# Sequence changes at the interface of a nanobody and a polyketide cyclase

The target was a polyketide cyclase from Eubacteriales, or possibly one domain of it. Its site comprised a largely hydrophobic pocket between helices and strands, bordered by aromatic loop residues and a charged edge.

Target sequence: MESMQKEIAKAFLQGVVTDKVREVYDLYTLPDFKHHNGFFSGDRESLLQGMIQSNEMFPNKKLTIKLAVAESPYVTVFSHVQITEGKEAAVVHIYRFKGEKIAEMWDISQEVSKDSPNKNGVF

Starting nanobody: EVQLVESGGRLVRTGGSLRLSCAASGRTSSTGDFGWFRQAPGKEREVVAAIFSRDGNTWHADFVKGRFTISRDNAKNTVYLQMNSLKPEDTAVYYCAAGRIFAFYVFFDYWGQGTQVTVSS

A model of the two together, with the target as the first chain:
């Protein structure tokens, strides 16, 4: 269960930064999927529209998963996203699963700055 | 709550230049990034350029690179689109939008009424 849920979370993330975002979203999330992103209403469609527009603006995002850990029904994924040249973010997603579908999501992000005083970097 | 008012759209000849303005008021802490969008008759609305509030970095769509430049005057709370080397295919209604640009999503929840740009042969 945890291994499958972890692989689904990774596949979801890798898919949602591409032109397959609606397909991936519909495949892996429940009809009543909820998210806790404070910039959108908490329903499926509002976040999906924001993701679609992001991929239209930035069609060549590069996503690298740095860490994925699971304690069923939760999966946490830490990732690096290069949005476009010179714009990068570190993002943590937490997913709650019901079986093999995503029921709920939290996301927290930090922009990567080349002027950071932290010598260890963000990753 | 953000109010956006575009201005500066008019008829210009091919090869001409035009500067659009977007005056923003009532800005909130959740609003800081701006975009210019356009919609030609019979076409879907498309993003032209964006400016990130945190660092002032800009992004321009490939079809306008080298010709259009987005900029911002923070003191006047105004965003501009400088349009050079205009072509008939640049004819559209241009919209200013405000919101946030993130890694996995964007949201633009405030929109102006639009300003018409017409480029004649």
């Amino acid at each position: 269960m945890e291994s499958m849920q972890k692989e689904i979370a990774k596949a979801f993330l890798q898919g949602v930064v591409t032109d397959k975002v609606r397909e991936v979203y519909d495949l892996y999330t429940l009809p009543d999927f909820k998210h806790h992103n404070g910039f959108f209403s908490g329903d499926r469609e509002s976040l999906l529209q924001g993701m679609i527009q992001s991929n239209e603006m930035f069609p060549n995002k590069k996503l690298t998963i740095k860490l994925a850990v699971a304690e069923s029904p939760y999966v946490t994924v830490f990732s690096h996203v290069q949005i476009t040249e010179g714009k990068e973010a570190a993002v943590v997603h937490i997913y709650r699963f019901k079986g093999e579908k995503i029921a709920e999501m939290w996301d927290i992000s930090q922009e990567v700055s080349k002027d950071s005083p932290n010598k260890n970097g963000v990753f | 709550e953000v109010q956006l008012v575009e201005s500066g759209g008019r008829l210009v000849r091919t090869g001409g230049s035009l500067r659009l303005s977007c005056a923003a008021s009532g800005r909130t802490s959740s609003t800081g990034d701006f975009g210019w969008f356009r919609q030609a008759p019979g076409k879907e609305r498309e993003v032209v350029a964006a400016i990130f509030s945190r660092d002032g970095n800009t992004w321009h769509a490939d079809f306008v690179k080298g010709r259009f430049t987005i900029s911002r005057d923070n003191a006047k709370n105004t965003v501009y689109l400088q349009m050079n080397s205009l072509k008939p295919e640049d004819t559209a209604v241009y919209y200013c939008a405000a919101g946030r640009i993130f890694a996995f999503y964007v949201f633009f929840d405030y929109w102006g009424q639009g300003t018409q740009v017409t480029v004649s042969s």

Numbering is sequential along each chain and follows no antibody scheme. All structures and outcomes were computational predictions, and none was measured in a laboratory.

Initially, the binder's CDR3 placed F104 in the pocket and Y105 and V106 against the helix around target G50, while CDR2 lay beside target F58 and K87. Each round made changes to the binder and was compared with the parent sequence, the best design up to that point.

## Round 1: R100H/F102G/V106P

The thing to know about R100H/F102G/V106P is that it weakened the predicted interaction. Binder R100 and F102 had rested against target F39, and their replacements did not. P106 still met the helix but, lacking an amide hydrogen, lost the backbone hydrogen bond to target G50. Any of these losses could have been responsible.

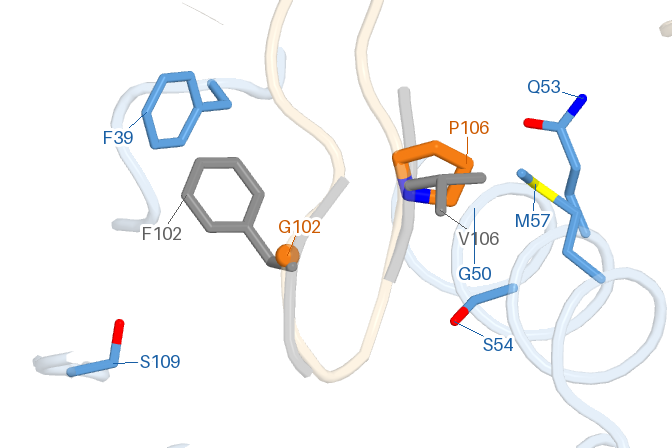
V106P and F102G, with old side chains in gray, new ones in orange, and target residues including F39 and G50 in blue. These views use one predicted model apiece and draw its polar contacts as dashes; the text goes by what most predictions agree on, which may be fewer bonds.

## Round 2: R54S/D55N/N57Y

Put simply, R54S/D55N/N57Y left the binder predicted to hold on just as before. Binder D55 had formed a salt bridge with target K87, whereas N55 hydrogen-bonded to the backbone of target G86. Binder S54 gained hydrogen bonds to target K87 and E111, and Y57 leaned on target E85 and G86. Gains and losses apparently cancelled, and the changes were dropped.

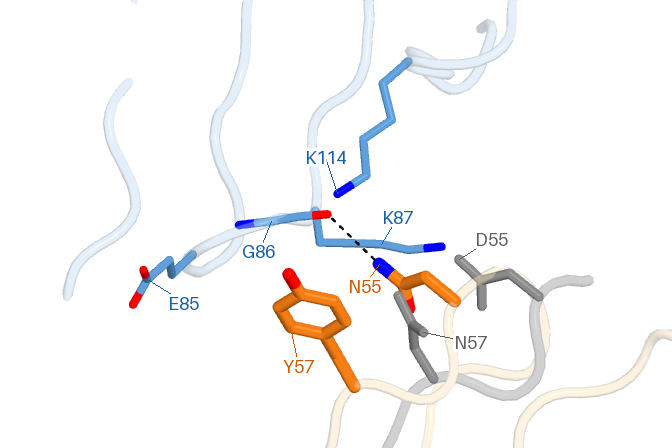
D55N and N57Y beside target E85, G86 and K87.

## Round 3: F104I

With F104I, the nanobody was predicted to bind just as strongly. Phenylalanine had reached target L13, V16, V17, L63, V81, V91 and H93, while isoleucine met only V17 and V81. A smaller hydrophobic residue thus seemed sufficient, although the parent sequence was retained.

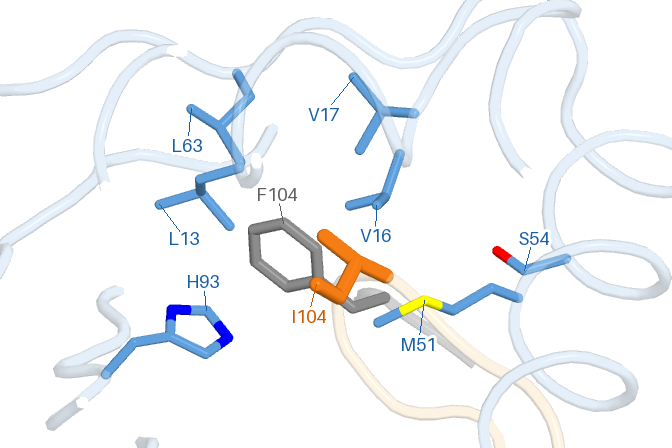
F104I among target L13, V17, L63 and H93.

## Round 4: W59F/A103R/F104L

The net result of W59F/A103R/F104L was poorer predicted binding. Binder F59 kept its contact with target F58 and added M57, while L104 reached only target L63 and V81. Binder R103 extended along target V81, A89, V91 and S109, where alanine had met V81 and I83. A charge on this mostly nonpolar surface may have been costly, but was not tested alone.

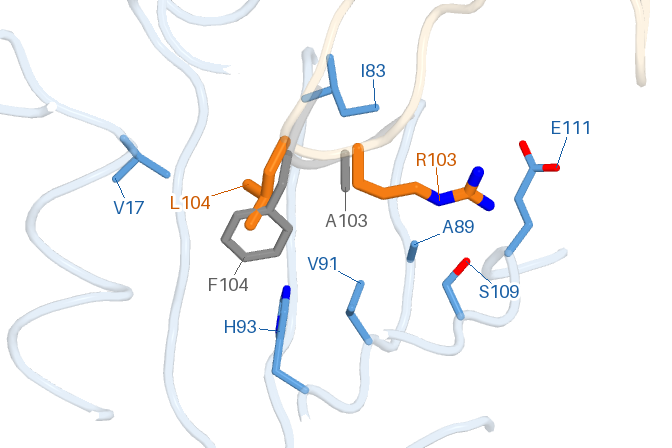
F104L and A103R with target V17, A89, V91 and S109.

## Round 5: F52H/F104R

One would expect the F52H/F104R variant to bind more weakly than the parent sequence. Binder R104 formed a salt bridge with target D107 and a hydrogen bond to H93, but abandoned much of the hydrophobic lining. These bonds probably did not repay the burial of a charge. Binder H52 hydrogen-bonded to target K87, which lost its salt bridge with binder D55.

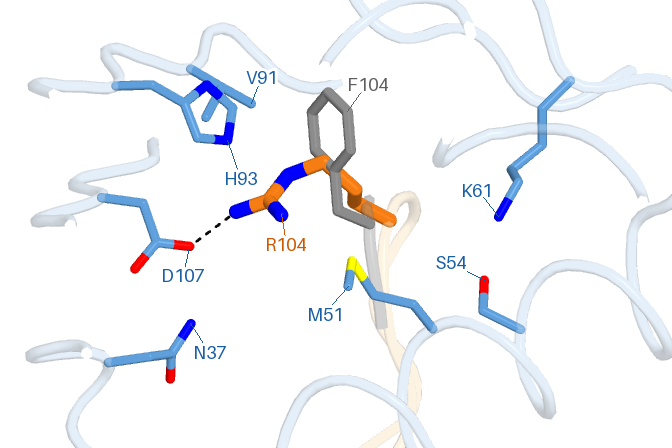
F104R with target V91, H93 and D107.

## Round 6: F104I/V106A

The main point about F104I/V106A is that it left the modelled interaction about as strong. Binder I104 made a reduced set of contacts, against target V17, M51 and V81, and its backbone hydrogen-bonded to target S54. Binder A106 lost target M57 but preserved the backbone bond to G50 and packing against Q53 and S54, which may have sufficed. The parent sequence stood.

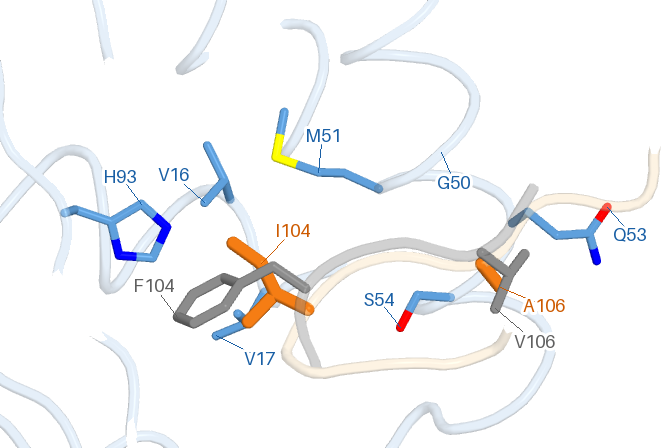
F104I and V106A with target V17, G50, Q53 and S54.

## Round 7: R54S/D109N

In short, R54S/D109N tightened predicted binding, and the variant became the parent sequence. Binder R54 had only grazed target E111, whereas serine hydrogen-bonded to it, and binder N57 settled against target K87. Removing a positive charge near that lysine may have helped. Binder position 109 made no stable contact before or after, but its contribution could not be separated.

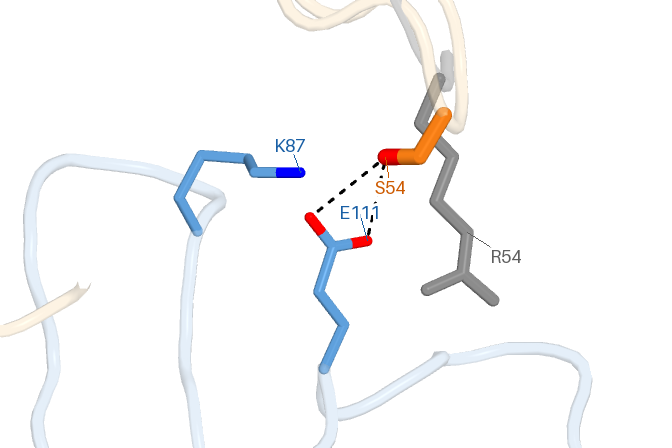
R54S beside target K87 and E111.

## Round 8: F52N/I101P/F104H

Once changed by F52N/I101P/F104H, the nanobody was predicted to bind far less strongly. It could not be placed reliably on the target, so its new contacts were unknown. Binder F52 and I101 had covered target F58, and binder F104 had filled the pocket, so the changes plausibly removed too much hydrophobic support at once.

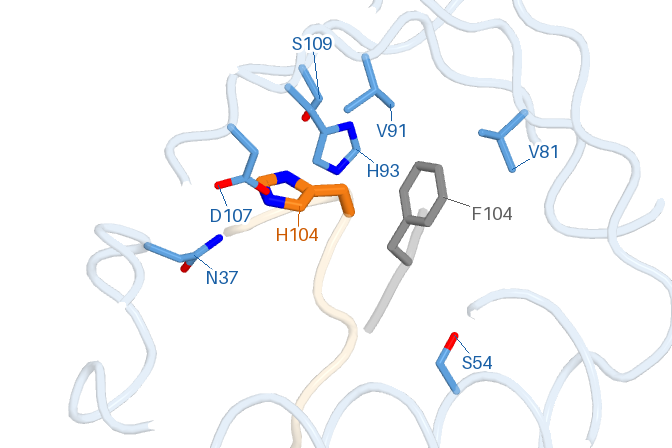
F104H, with the variant laid onto the earlier design's pose, near target V81, V91 and H93.

## Round 9: S54R/F102G/V106G

The verdict on S54R/F102G/V106G was much poorer predicted binding. The restored arginine lost serine's hydrogen bond to target E111, and binder D55 lost its salt bridge. Binder G102 gave up target F39, while binder G106 kept the backbone bond to target G50 without packing against the helix. The glycines may also have made CDR3 too flexible.

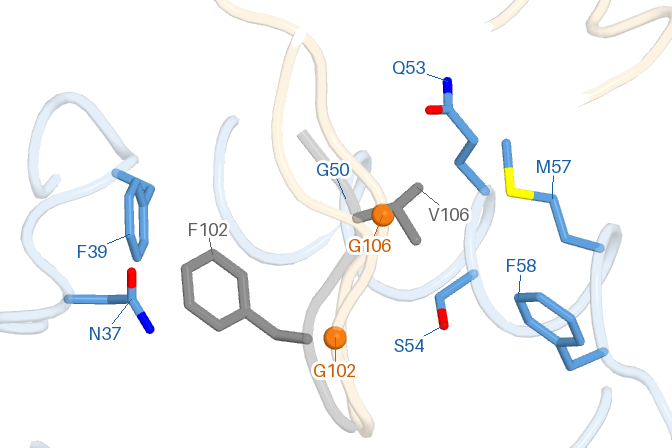
V106G and F102G with target F39, G50, Q53 and M57.

## Round 10: N57S/F104I/F107K

The N57S/F104I/F107K variant was expected to bind more tightly than the parent sequence, which it replaced. Binder K107 lay against target F39 and F40 as phenylalanine had, perhaps benefiting from the attraction between a cation and aromatic rings. Binder I104 met target V17, V81 and H93, and binder Y105 exchanged a hydrogen bond to target N37 for one to H93. Binder S57 largely withdrew from target K87. Since F104I alone had been neutral, the gain probably involved the other changes or their combination.

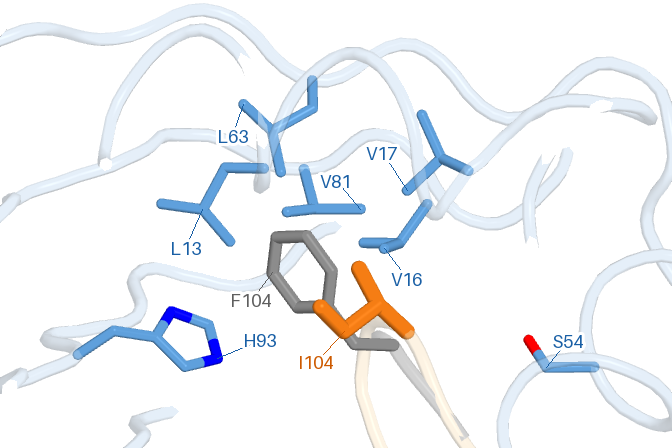
F104I with target V17, V81 and H93.

## Round 11: S57I/G99I

The essential finding for S57I/G99I was that predicted affinity stayed about level. Neither original residue had engaged the target appreciably. Binder I57 now touched target G86 and K87, and binder I99 touched target M57. The contacts did not explain why this added packing brought no benefit, and neither change was kept.

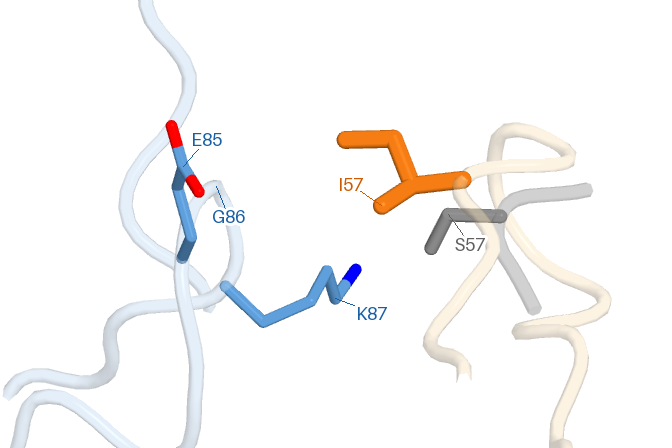
S57I beside target E85, G86 and K87.

## Round 12: I104H

Stated simply, I104H loosened the binder's predicted hold. Histidine met target L13, L63, V91 and H93, but lost isoleucine's contacts with V17 and V81. Binder Y105 also shifted its hydrogen bond from target H93 back to N37. This isolated change suggested that a polar ring suited the pocket less well than a hydrocarbon side chain.

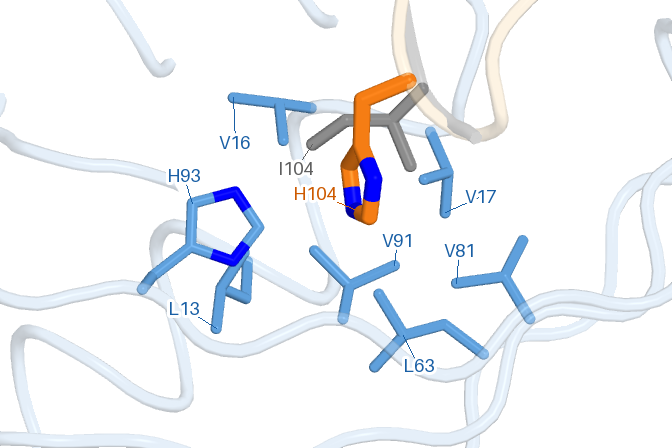
I104H among target L13, L63, V91 and H93.

## Round 13: F52L/S57T/F102Y

Carrying F52L/S57T/F102Y, the nanobody was computed to bind less strongly. Binder F102 had nestled against target N37, F39 and F40, whereas tyrosine lay against target S109, perhaps displaced by its hydroxyl group. Binder L52 kept target K87 but lost F58, and binder T57 only brushed target T84 and E85. Lost aromatic packing was a plausible cause.

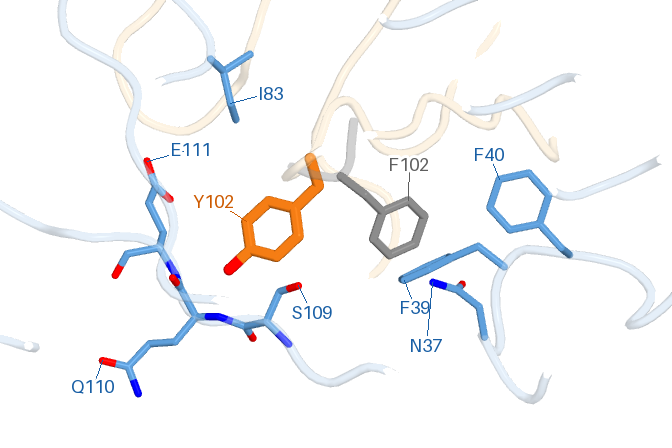
F102Y with target N37, F39, F40 and S109.

## Round 14: G32Y

The upshot of G32Y was improved predicted binding, and the change entered the parent sequence. Glycine at this CDR1 position had made no lasting contact, whereas tyrosine reached target F39. The gain probably came from covering more of that aromatic ring while leaving other contacts intact.

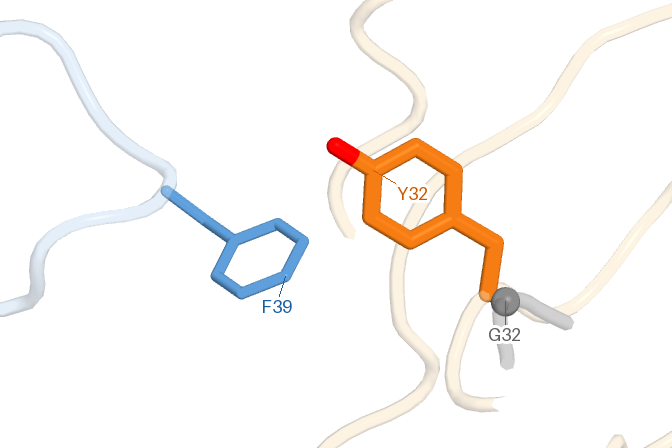
G32Y beside target F39.

## Round 15: F52Y/I101A

One would expect the F52Y/I101A variant to bind far more weakly than the parent sequence. Binder position 52 left target K87 for M57 and F58, with tyrosine hydrogen-bonding to the M57 backbone. Binder A101 still touched target F58, but binder Y32 lost target F39, and binder W59 lost its hydrogen bond to target M57. The nanobody may have shifted unfavorably, through either change or both.

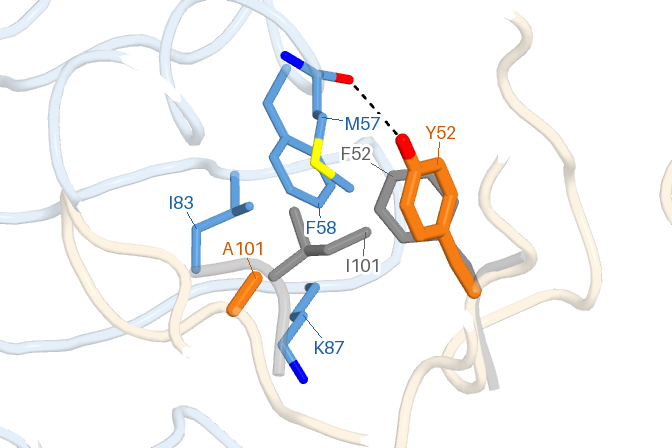
F52Y and I101A, with the old binder laid onto the new pose, near target M57, F58 and K87.

## The final design and the target's preferences

The best design came from round 14 and carried G32Y/R54S/N57S/F104I/F107K/D109N. Its interface was confidently modelled, and its predicted binding was far better than at the start.

Final sequence: EVQLVESGGRLVRTGGSLRLSCAASGRTSSTYDFGWFRQAPGKEREVVAAIFSSDGSTWHADFVKGRFTISRDNAKNTVYLQMNSLKPEDTAVYYCAAGRIFAIYVKFNYWGQGTQVTVSS

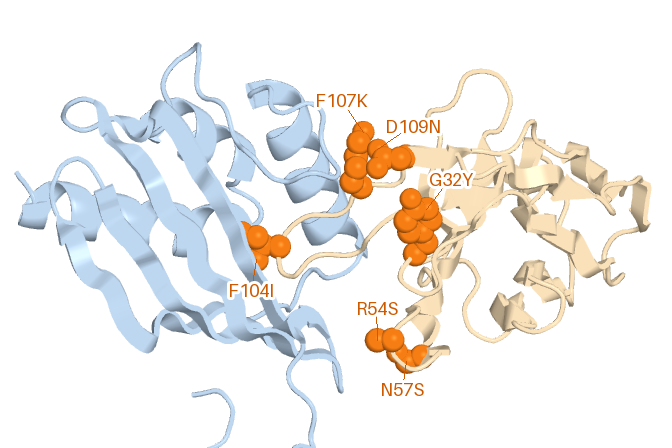
The whole final complex, with the target in pale blue, the binder in pale orange, and side chains that differ from the start as orange spheres.

The predictions favored an interface carried by CDR3, with phenylalanine or isoleucine at binder position 104 in the pocket. Beside it, binder Y105, which was never varied, hydrogen-bonded to target H93 and D107. Position 106 appeared to need both a backbone amide for target G50 and a small side chain against the helix, as valine and alanine provided.

Around the pocket, the favored design surrounded target F39 with binder Y32, R100, F102 and K107, while binder N109 hydrogen-bonded to its backbone. Binder W59 and I101 covered target F58. At the charged edge, binder F52 and D55 met target K87, and a small polar serine at position 54 reached target K87 and E111.

The predictions disfavored histidine at binder position 104. Variants with arginine at 103 or 104, glycine or proline at 106, or replacements of F52, I101 or F102 also fared worse, although those changes were only ever tested alongside others.